# A nanobody interface on a DUF2007 domain

The target is a DUF2007 domain-containing protein from Sphingobium yanoikuyae, and the binder is a nanobody of 126 residues.

Target sequence: MIQQPTYKVIFRQDDAMARTILILRVSEYLDEQQLNDKYVNLYANEHEVVVVVNDRDTAIKLKLALA

Starting design: DVQLVESGGGLVQAGGSLRVSCAASGRNFSIILVGWFRQAPGKEREFVAAIRWIDGSTYYADSVKGRFTISRDSAKNTVYLQMNSLKPEDTAVYYCAAVVEQRVPGTDEYRKRFYWGQGTQVTVSS

The predicted pose of the binder on its target:
């Protein structure tokens, strides 16, 4: 089985409130731009939010919109 | 899959109060966080409030601090937004958004998924 390539978008953010709002803003952006089918997963730690997508253009759009 | 259903919207006079609810239903999911957004006619959707499920931490937009309270009932997978001291500028469609953890069908892998409700109208008359 050929695995579909994925792309990581990393948002540095040390503030817990800002990280929480950022995660919801990612969801908002993907919904509004009709990009939910490009979304794979998200994870976060105390320093960053990482969004995983299956489309390079979507990764670029996320960087530009939310960085 | 997971469905979010908002309820409790309506018409209220300025200075009044209203409580809206967001109920999550479905199979094999765990809520990570829930947020409320709102959208007034001709405007972009804006963040209102959020609650993290694991520790109950809450976050508010500056425009609603002190007037709105987000809370949850974990047993019912339901989130509430208590809106006090309502102003005409609070008039909007209110949407809940959830981030859940959910098993990928046919695997033991878990991923975070995003869901949105259909919205509930809140109208504040002067």
């Amino acid at each position: 089985m050929i695995q579909q390539p994925t792309y990581k978008v990393i948002f540095r953010q040390d503030d817990a409130m800002a990280r929480t709002i950022l995660i919801l803003r990612v969801s908002e952006y993907l919904d509004e731009q009709q990009l939910n089918d490009k979304y794979v997963n998200l994870y976060a730690n105390e320093h960053e939010v990482v969004v995983v997508v299956n489309d390079r253009d979507t990764a670029i759009k996320l960087k530009l919109a939310l960085a | 899959d997971v469905q979010l259903v908002e309820s409790g919207g309506g018409l209220v006079q300025a200075g009044g109060s209203l409580r809206v609810s967001c109920a999550a239903s479905g199979r094999n999911f765990s809520i990570i966080l829930v947020g409320w957004f709102r959208q007034a006619p001709g405007k972009e959707r804006e963040f209102v409030a959020a609650i993290r499920w694991i520790d109950g931490s809450t976050y508010y937009a500056d425009s609603v601090k002190g007037r709105f309270t987000i809370s949850r009932d974990s047993a019912k997978n339901t989130v509430y937004l208590q809106m006090n001291s309502l102003k005409p500028e609070d008039t909007a469609v209110y949407y809940c958004a959830a981030v859940v953890e959910q098993r990928v069908p046919g695997t033991d892998e878990y991923r975070k998924r995003f869901y949105w409700g259909q919205g509930t109208q809140v109208t504040v008359s002067s």

All structures and binding outcomes here are computed, and none is measured. Residues are numbered sequentially along each chain, without an antibody numbering scheme.

The starting design lies along a target helix. Binder L33 in CDR1, Y59 in CDR2 and the framework residues F37 and F47 cover the stretch from target M17 to E28, while framework R45 and W116 reach target D31. In CDR3, binder F114 sits between the helix and target Y39, and binder R111 and K112 follow the strand from target V40 to L42. Each trial is compared with the working design, the best found up to that point.

## The helix face and the neighboring strand

The first trial, G35D in CDR1, sharply reduces predicted target engagement. Binder G35 only grazes target L24, whereas aspartate presses against it, the pose shifts, and binder F47 leaves target I21. A charge beside this leucine is probably costly to bury.

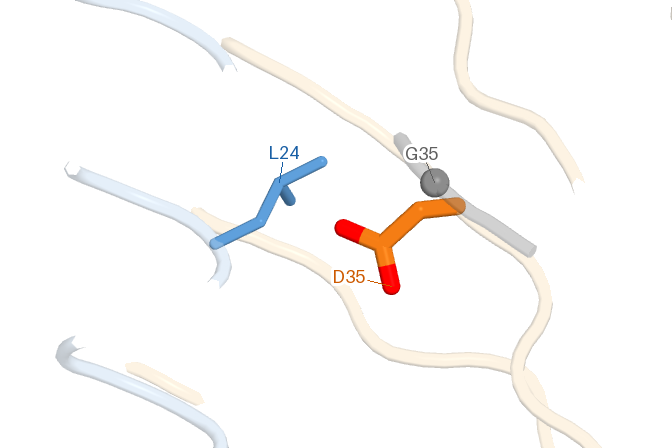
G35D beside target L24, with the old side chain in gray, the new one in orange and target residues in blue. Throughout, dashed lines are the polar contacts of just the one model drawn; the discussion ignores those that don't recur across predictions.

R111Q, in CDR3, likely disfavors complex formation. The arginine rests on target V40 and N41; glutamine keeps the N41 contact and hydrogen-bonds to the V40 backbone. That bond apparently does not make up for the lost length or charge.

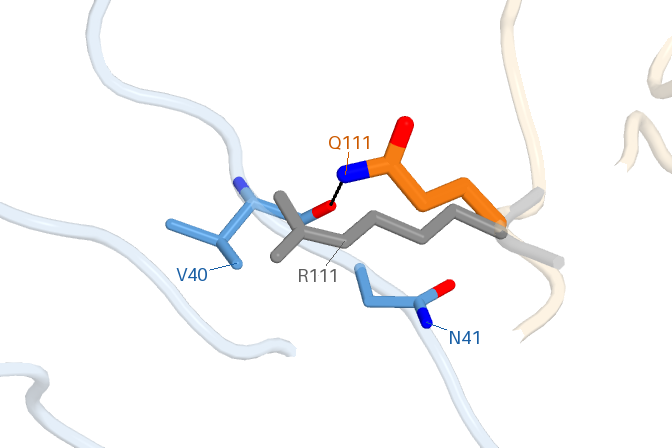
R111Q with target V40 and N41.

For G35A, the prediction is weakened binding. The added methyl group packs against target L24, but binder L33 loses target I23 and binder R45 loses its salt bridge to target D31. Even a small nonpolar group seems to crowd the site.

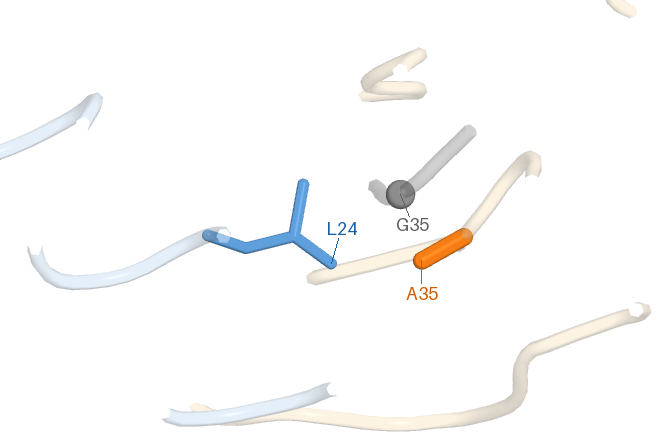
G35A next to target L24.

With G35S, affinity will probably fall steeply. Where glycine allowed a light touch on target L24, serine leaves no reliable pose to inspect. Together, these substitutions suggest that there is little room here, least of all for a polar group.

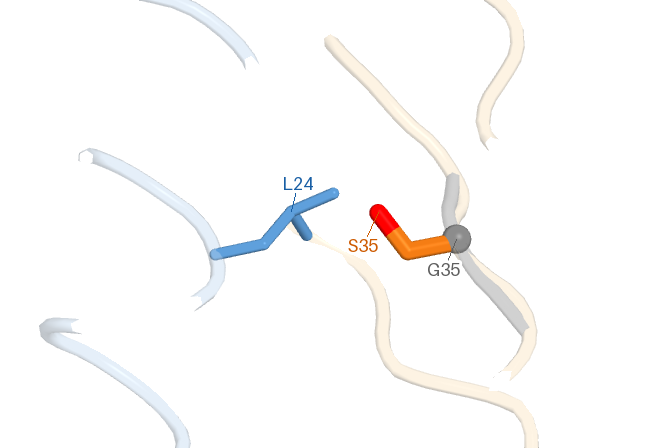
G35S near target L24, overlaid on the earlier design's pose.

Predicted affinity decreases after V99A in CDR3. Valine skims target I23 and L24, alanine only I23, and binder F114 comes away from target V26. The valine may fill space that steadies its neighbors. The starting design remains the working design.

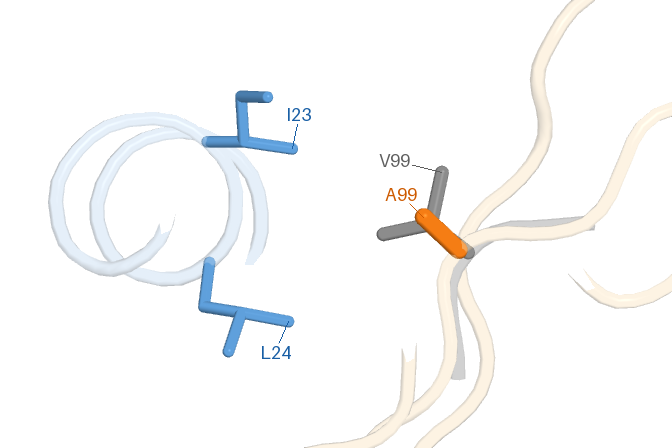
V99A with target I23 and L24.

## CDR3 between helix and strand

K112L improves modelled target engagement. Both residues pack against target L42 and make backbone hydrogen bonds to target Y39 and N41, so the gain plausibly comes from giving L42 a wholly nonpolar partner. Binder V99 also settles onto target I23, and binder R45 gains a salt bridge to target E28. K112L is carried forward.

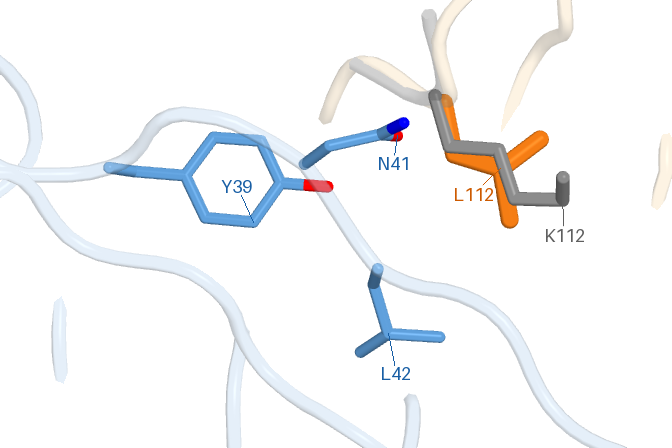
K112L with target Y39, N41 and L42.

R111P is expected to disfavor complex formation. In the working design the arginine packs against target N41, whereas proline makes only glancing contact with N41 and V40. A new hydrogen bond from binder R113 to the target V40 backbone does not appear to compensate.

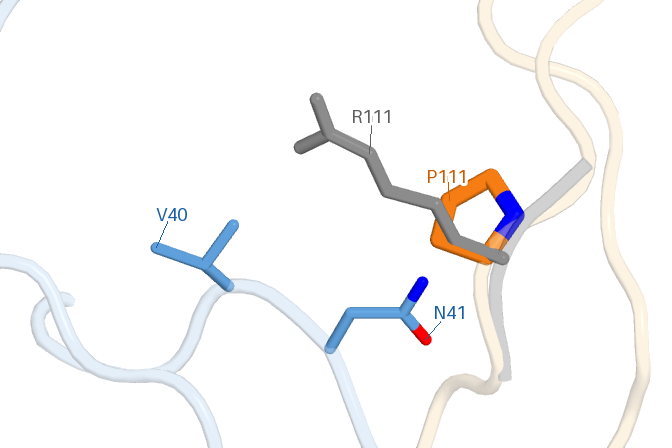
R111P beside target V40 and N41.

For F114Y, the computed result is much weaker binding. The phenylalanine occupies a largely hydrophobic pocket formed by target V26, S27, L30, Y39 and L42. Tyrosine yields no dependable pose, perhaps because its hydroxyl is hard to accommodate there.

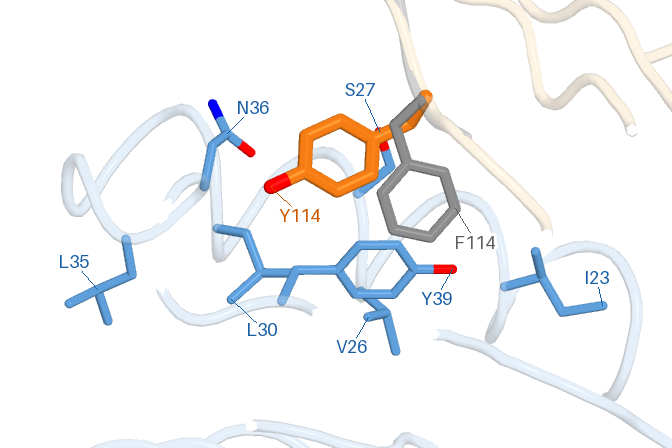
F114Y overlaid on the earlier design's pose, among target residues including V26, S27, L30 and Y39.

Given F114V, affinity will probably drop a long way. Again the complex cannot be placed with confidence. Valine is nonpolar, but presumably too short to span the pocket from target V26 to Y39 as the ring does.

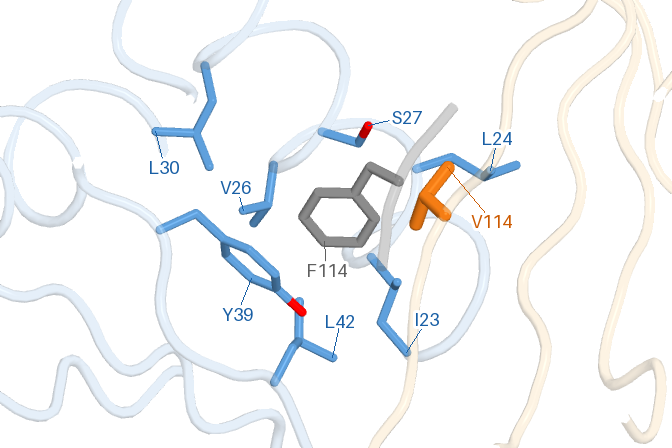
F114V with nearby target residues, including V26, L30, Y39 and L42.

## CDR2 and CDR3 contacts

Relative to the working design, predicted affinity decreases greatly following R52H in CDR2. Arginine lies lightly against target A16 and T20, while histidine packs against T20 and hydrogen-bonds to it. However, binder F47 loses target L24 and binder R45 loses its salt bridge to target D31, suggesting that the local gain unsettles the wider interface.

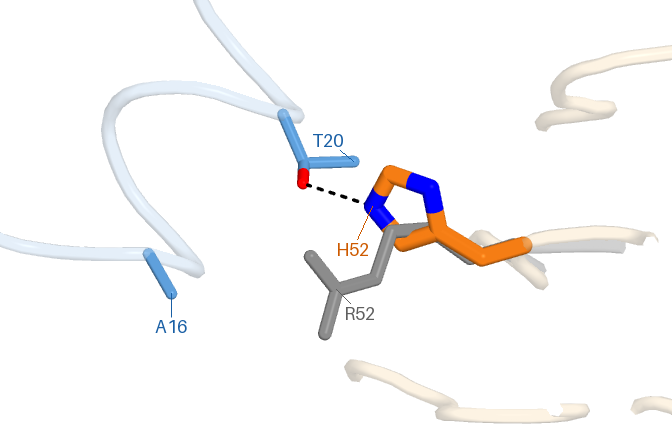
R52H with target A16 and T20.

The predicted effect of Y110H, in CDR3, is reduced engagement. Either ring only brushes target N41, while binder R45 gives up its salt bridge to target E28 and meets target E32. The direct contacts do not explain the decline.

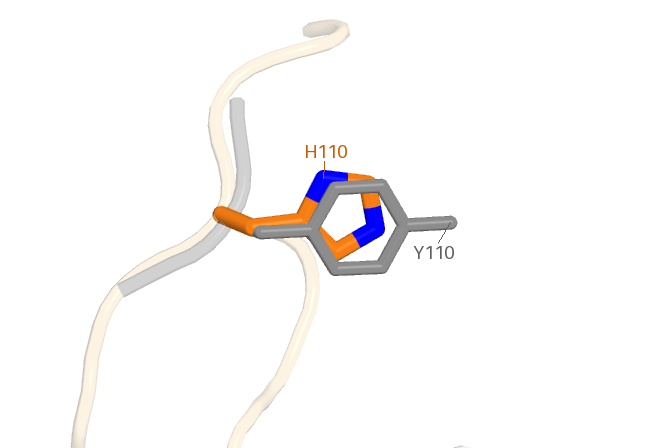
Y110H, with no target residue close enough to be drawn.

R52L likely disfavors complex formation strongly. Leucine sits more firmly on target T20 than arginine does, but binder L33 loses target I23. As with histidine, closer contact with T20 is not enough; arginine's flexibility or charge may matter more.

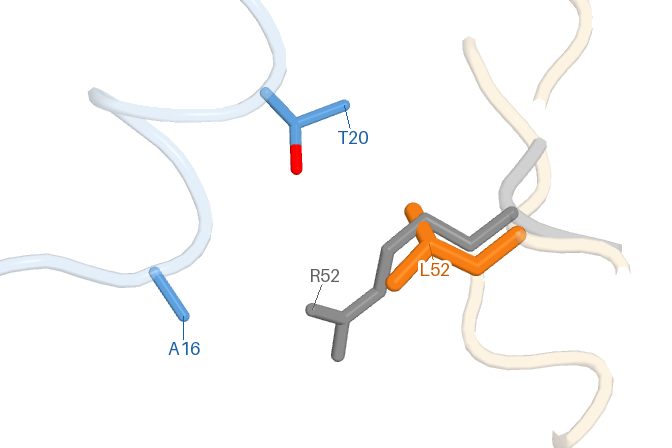
R52L near target A16 and T20.

For L112E, binding is predicted to be greatly weakened. The backbone bonds to target Y39 and N41 survive, but packing against target L42 disappears. Leucine, and lysine with its long hydrocarbon stem, can both cover L42, whereas a carboxylate probably suits it poorly.

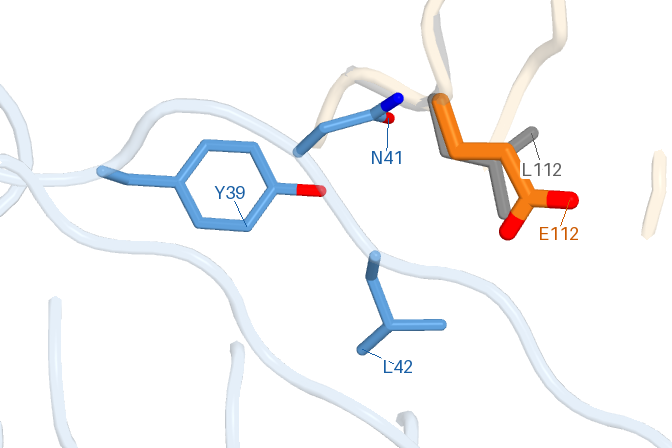
L112E with target Y39, N41 and L42.

With F114H, affinity will probably decrease. Histidine hydrogen-bonds to target S27 and Y39 but relinquishes phenylalanine's contacts with target V26, L30 and L42. A flat ring seems sufficient to hold a pose, though its polar bonds apparently cannot replace the hydrophobic packing.

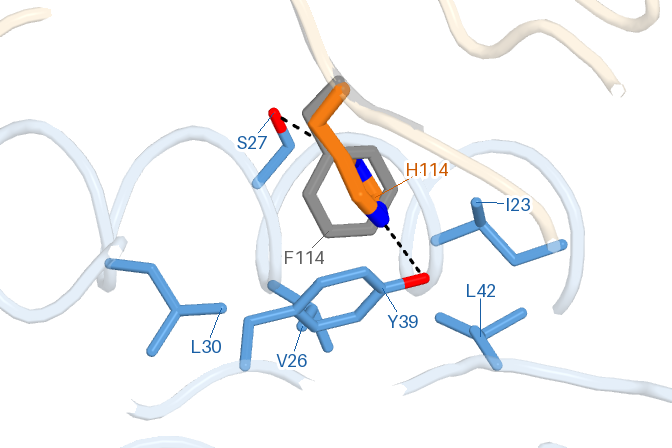
F114H among target residues including V26, S27, L30 and Y39.

Computed affinity falls far below that of the working design after R111E. Glutamate hardly reaches target V40 and N41, giving up arginine's packing on N41, and binder F47 loses target L24. Since charge reversal costs more than either neutral replacement, positive charge may help here, although no salt bridge is seen.

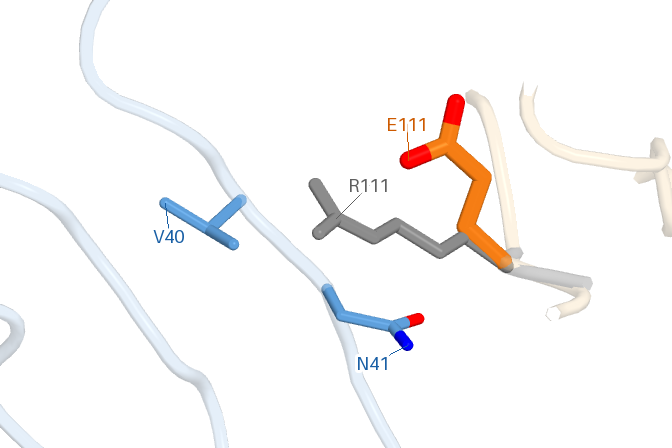
R111E beside target V40 and N41.

F114I severely reduces modelled engagement and, like valine, gives no trustworthy pose. Hydrophobicity alone thus seems insufficient for the pocket around target V26, L30 and Y39, which a branched side chain probably fills less well than a ring. The working design still carries only K112L.

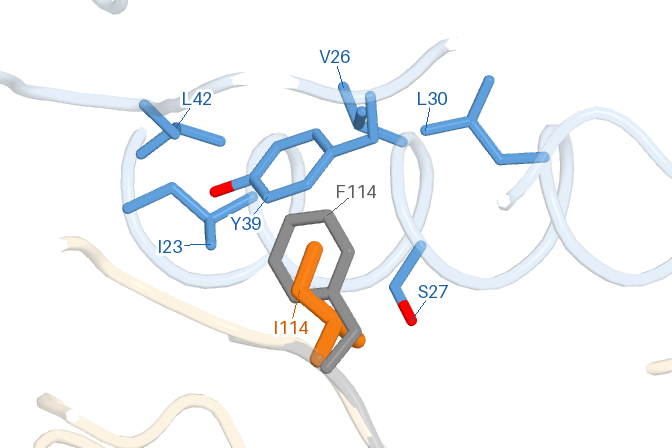
F114I with nearby target residues, including V26, L30, Y39 and L42.

## The binder loops along the helix

L33P, in CDR1, likely favors complex formation. Leucine covers target I23 and L24, whereas proline covers T20 and L24. Binder R52 now packs against target M17 and T20, and binder Y59 moves from target T20 to I21, although binder F47 loses target L24. The compact, rigid proline may let CDR2 seat better on the helix. L33P joins the working design.

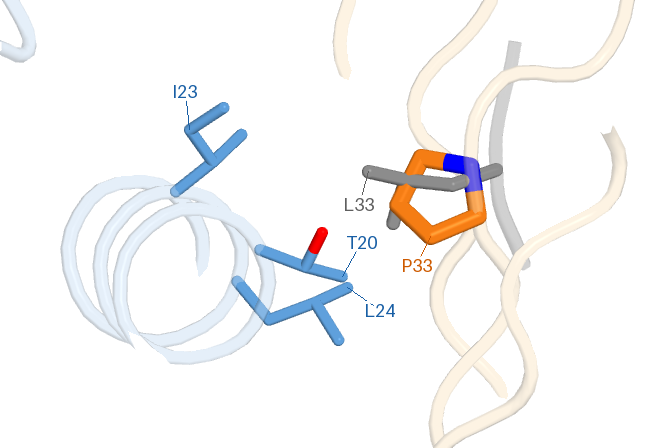
L33P with target T20, I23 and L24.

For I54S, in CDR2, the prediction is essentially unchanged binding. Neither residue makes lasting contact with the target, which fits the indifference to size and polarity. The mutation is not retained.

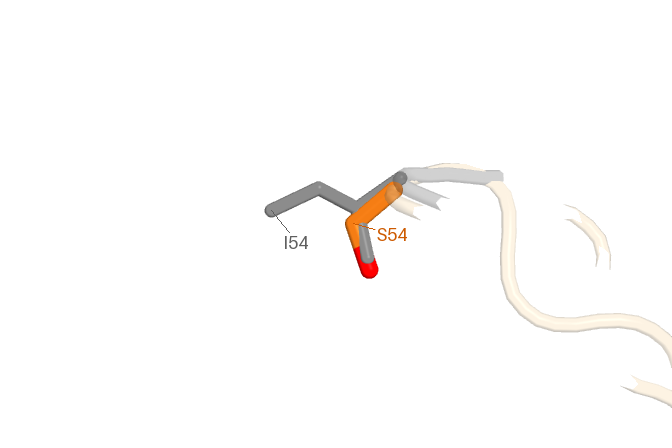
I54S, with no target residue near enough to be shown.

When F114Y is tried again, now alongside binder P33, affinity will probably decrease. This time a pose forms, with tyrosine hydrogen-bonding to target N36 while keeping contact with target S27, L30 and Y39. It loses target V26, however, and binder W116 loses its hydrogen bond to target S27. The hydroxyl may draw the ring away from the hydrophobic part of the pocket. Phenylalanine stays.

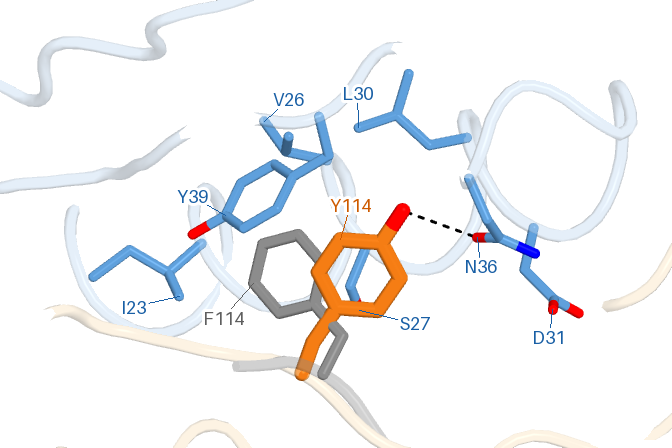
F114Y among target residues including V26, S27, L30, N36 and Y39.

## The assembled interface

The best design overall combines K112L and L33P. It has a confidently modelled interface and is predicted to bind far better than the starting design.

Final design: DVQLVESGGGLVQAGGSLRVSCAASGRNFSIIPVGWFRQAPGKEREFVAAIRWIDGSTYYADSVKGRFTISRDSAKNTVYLQMNSLKPEDTAVYYCAAVVEQRVPGTDEYRLRFYWGQGTQVTVSS

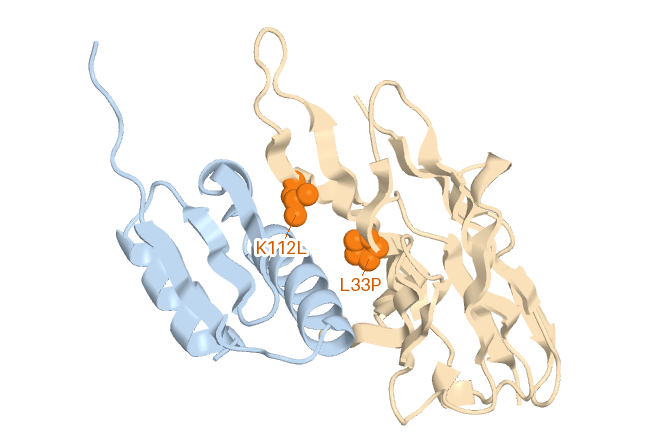
The final complex, with the target in pale blue, the binder in pale orange and the side chains that differ from the start as orange spheres.

The predictions favor a binder that covers the nonpolar face of the target helix while bonding to the backbone of the adjacent strand. Binder position 114 is best served by phenylalanine, against target V26, S27, L30 and Y39; polar rings and branched aliphatic residues all fare worse. Binder position 112 favors leucine against target L42, with its backbone bonded to target Y39 and N41.

Along the helix, the predictions prefer proline at binder position 33, glycine at 35 and valine at 99, around target T20, I23 and L24. Arginine is preferred at binder positions 52 and 111, and tyrosine over histidine at 110. Binder F37, F47 and Y59 extend the packing, R45 pairs with target E28, D31 and E32, and W116 hydrogen-bonds to target S27, although none of these binder residues is varied.

The changes to avoid, on these predictions, are a side chain at binder position 35, acidic residues at 111 or 112, and new hydrogen bonds gained at the expense of hydrophobic packing.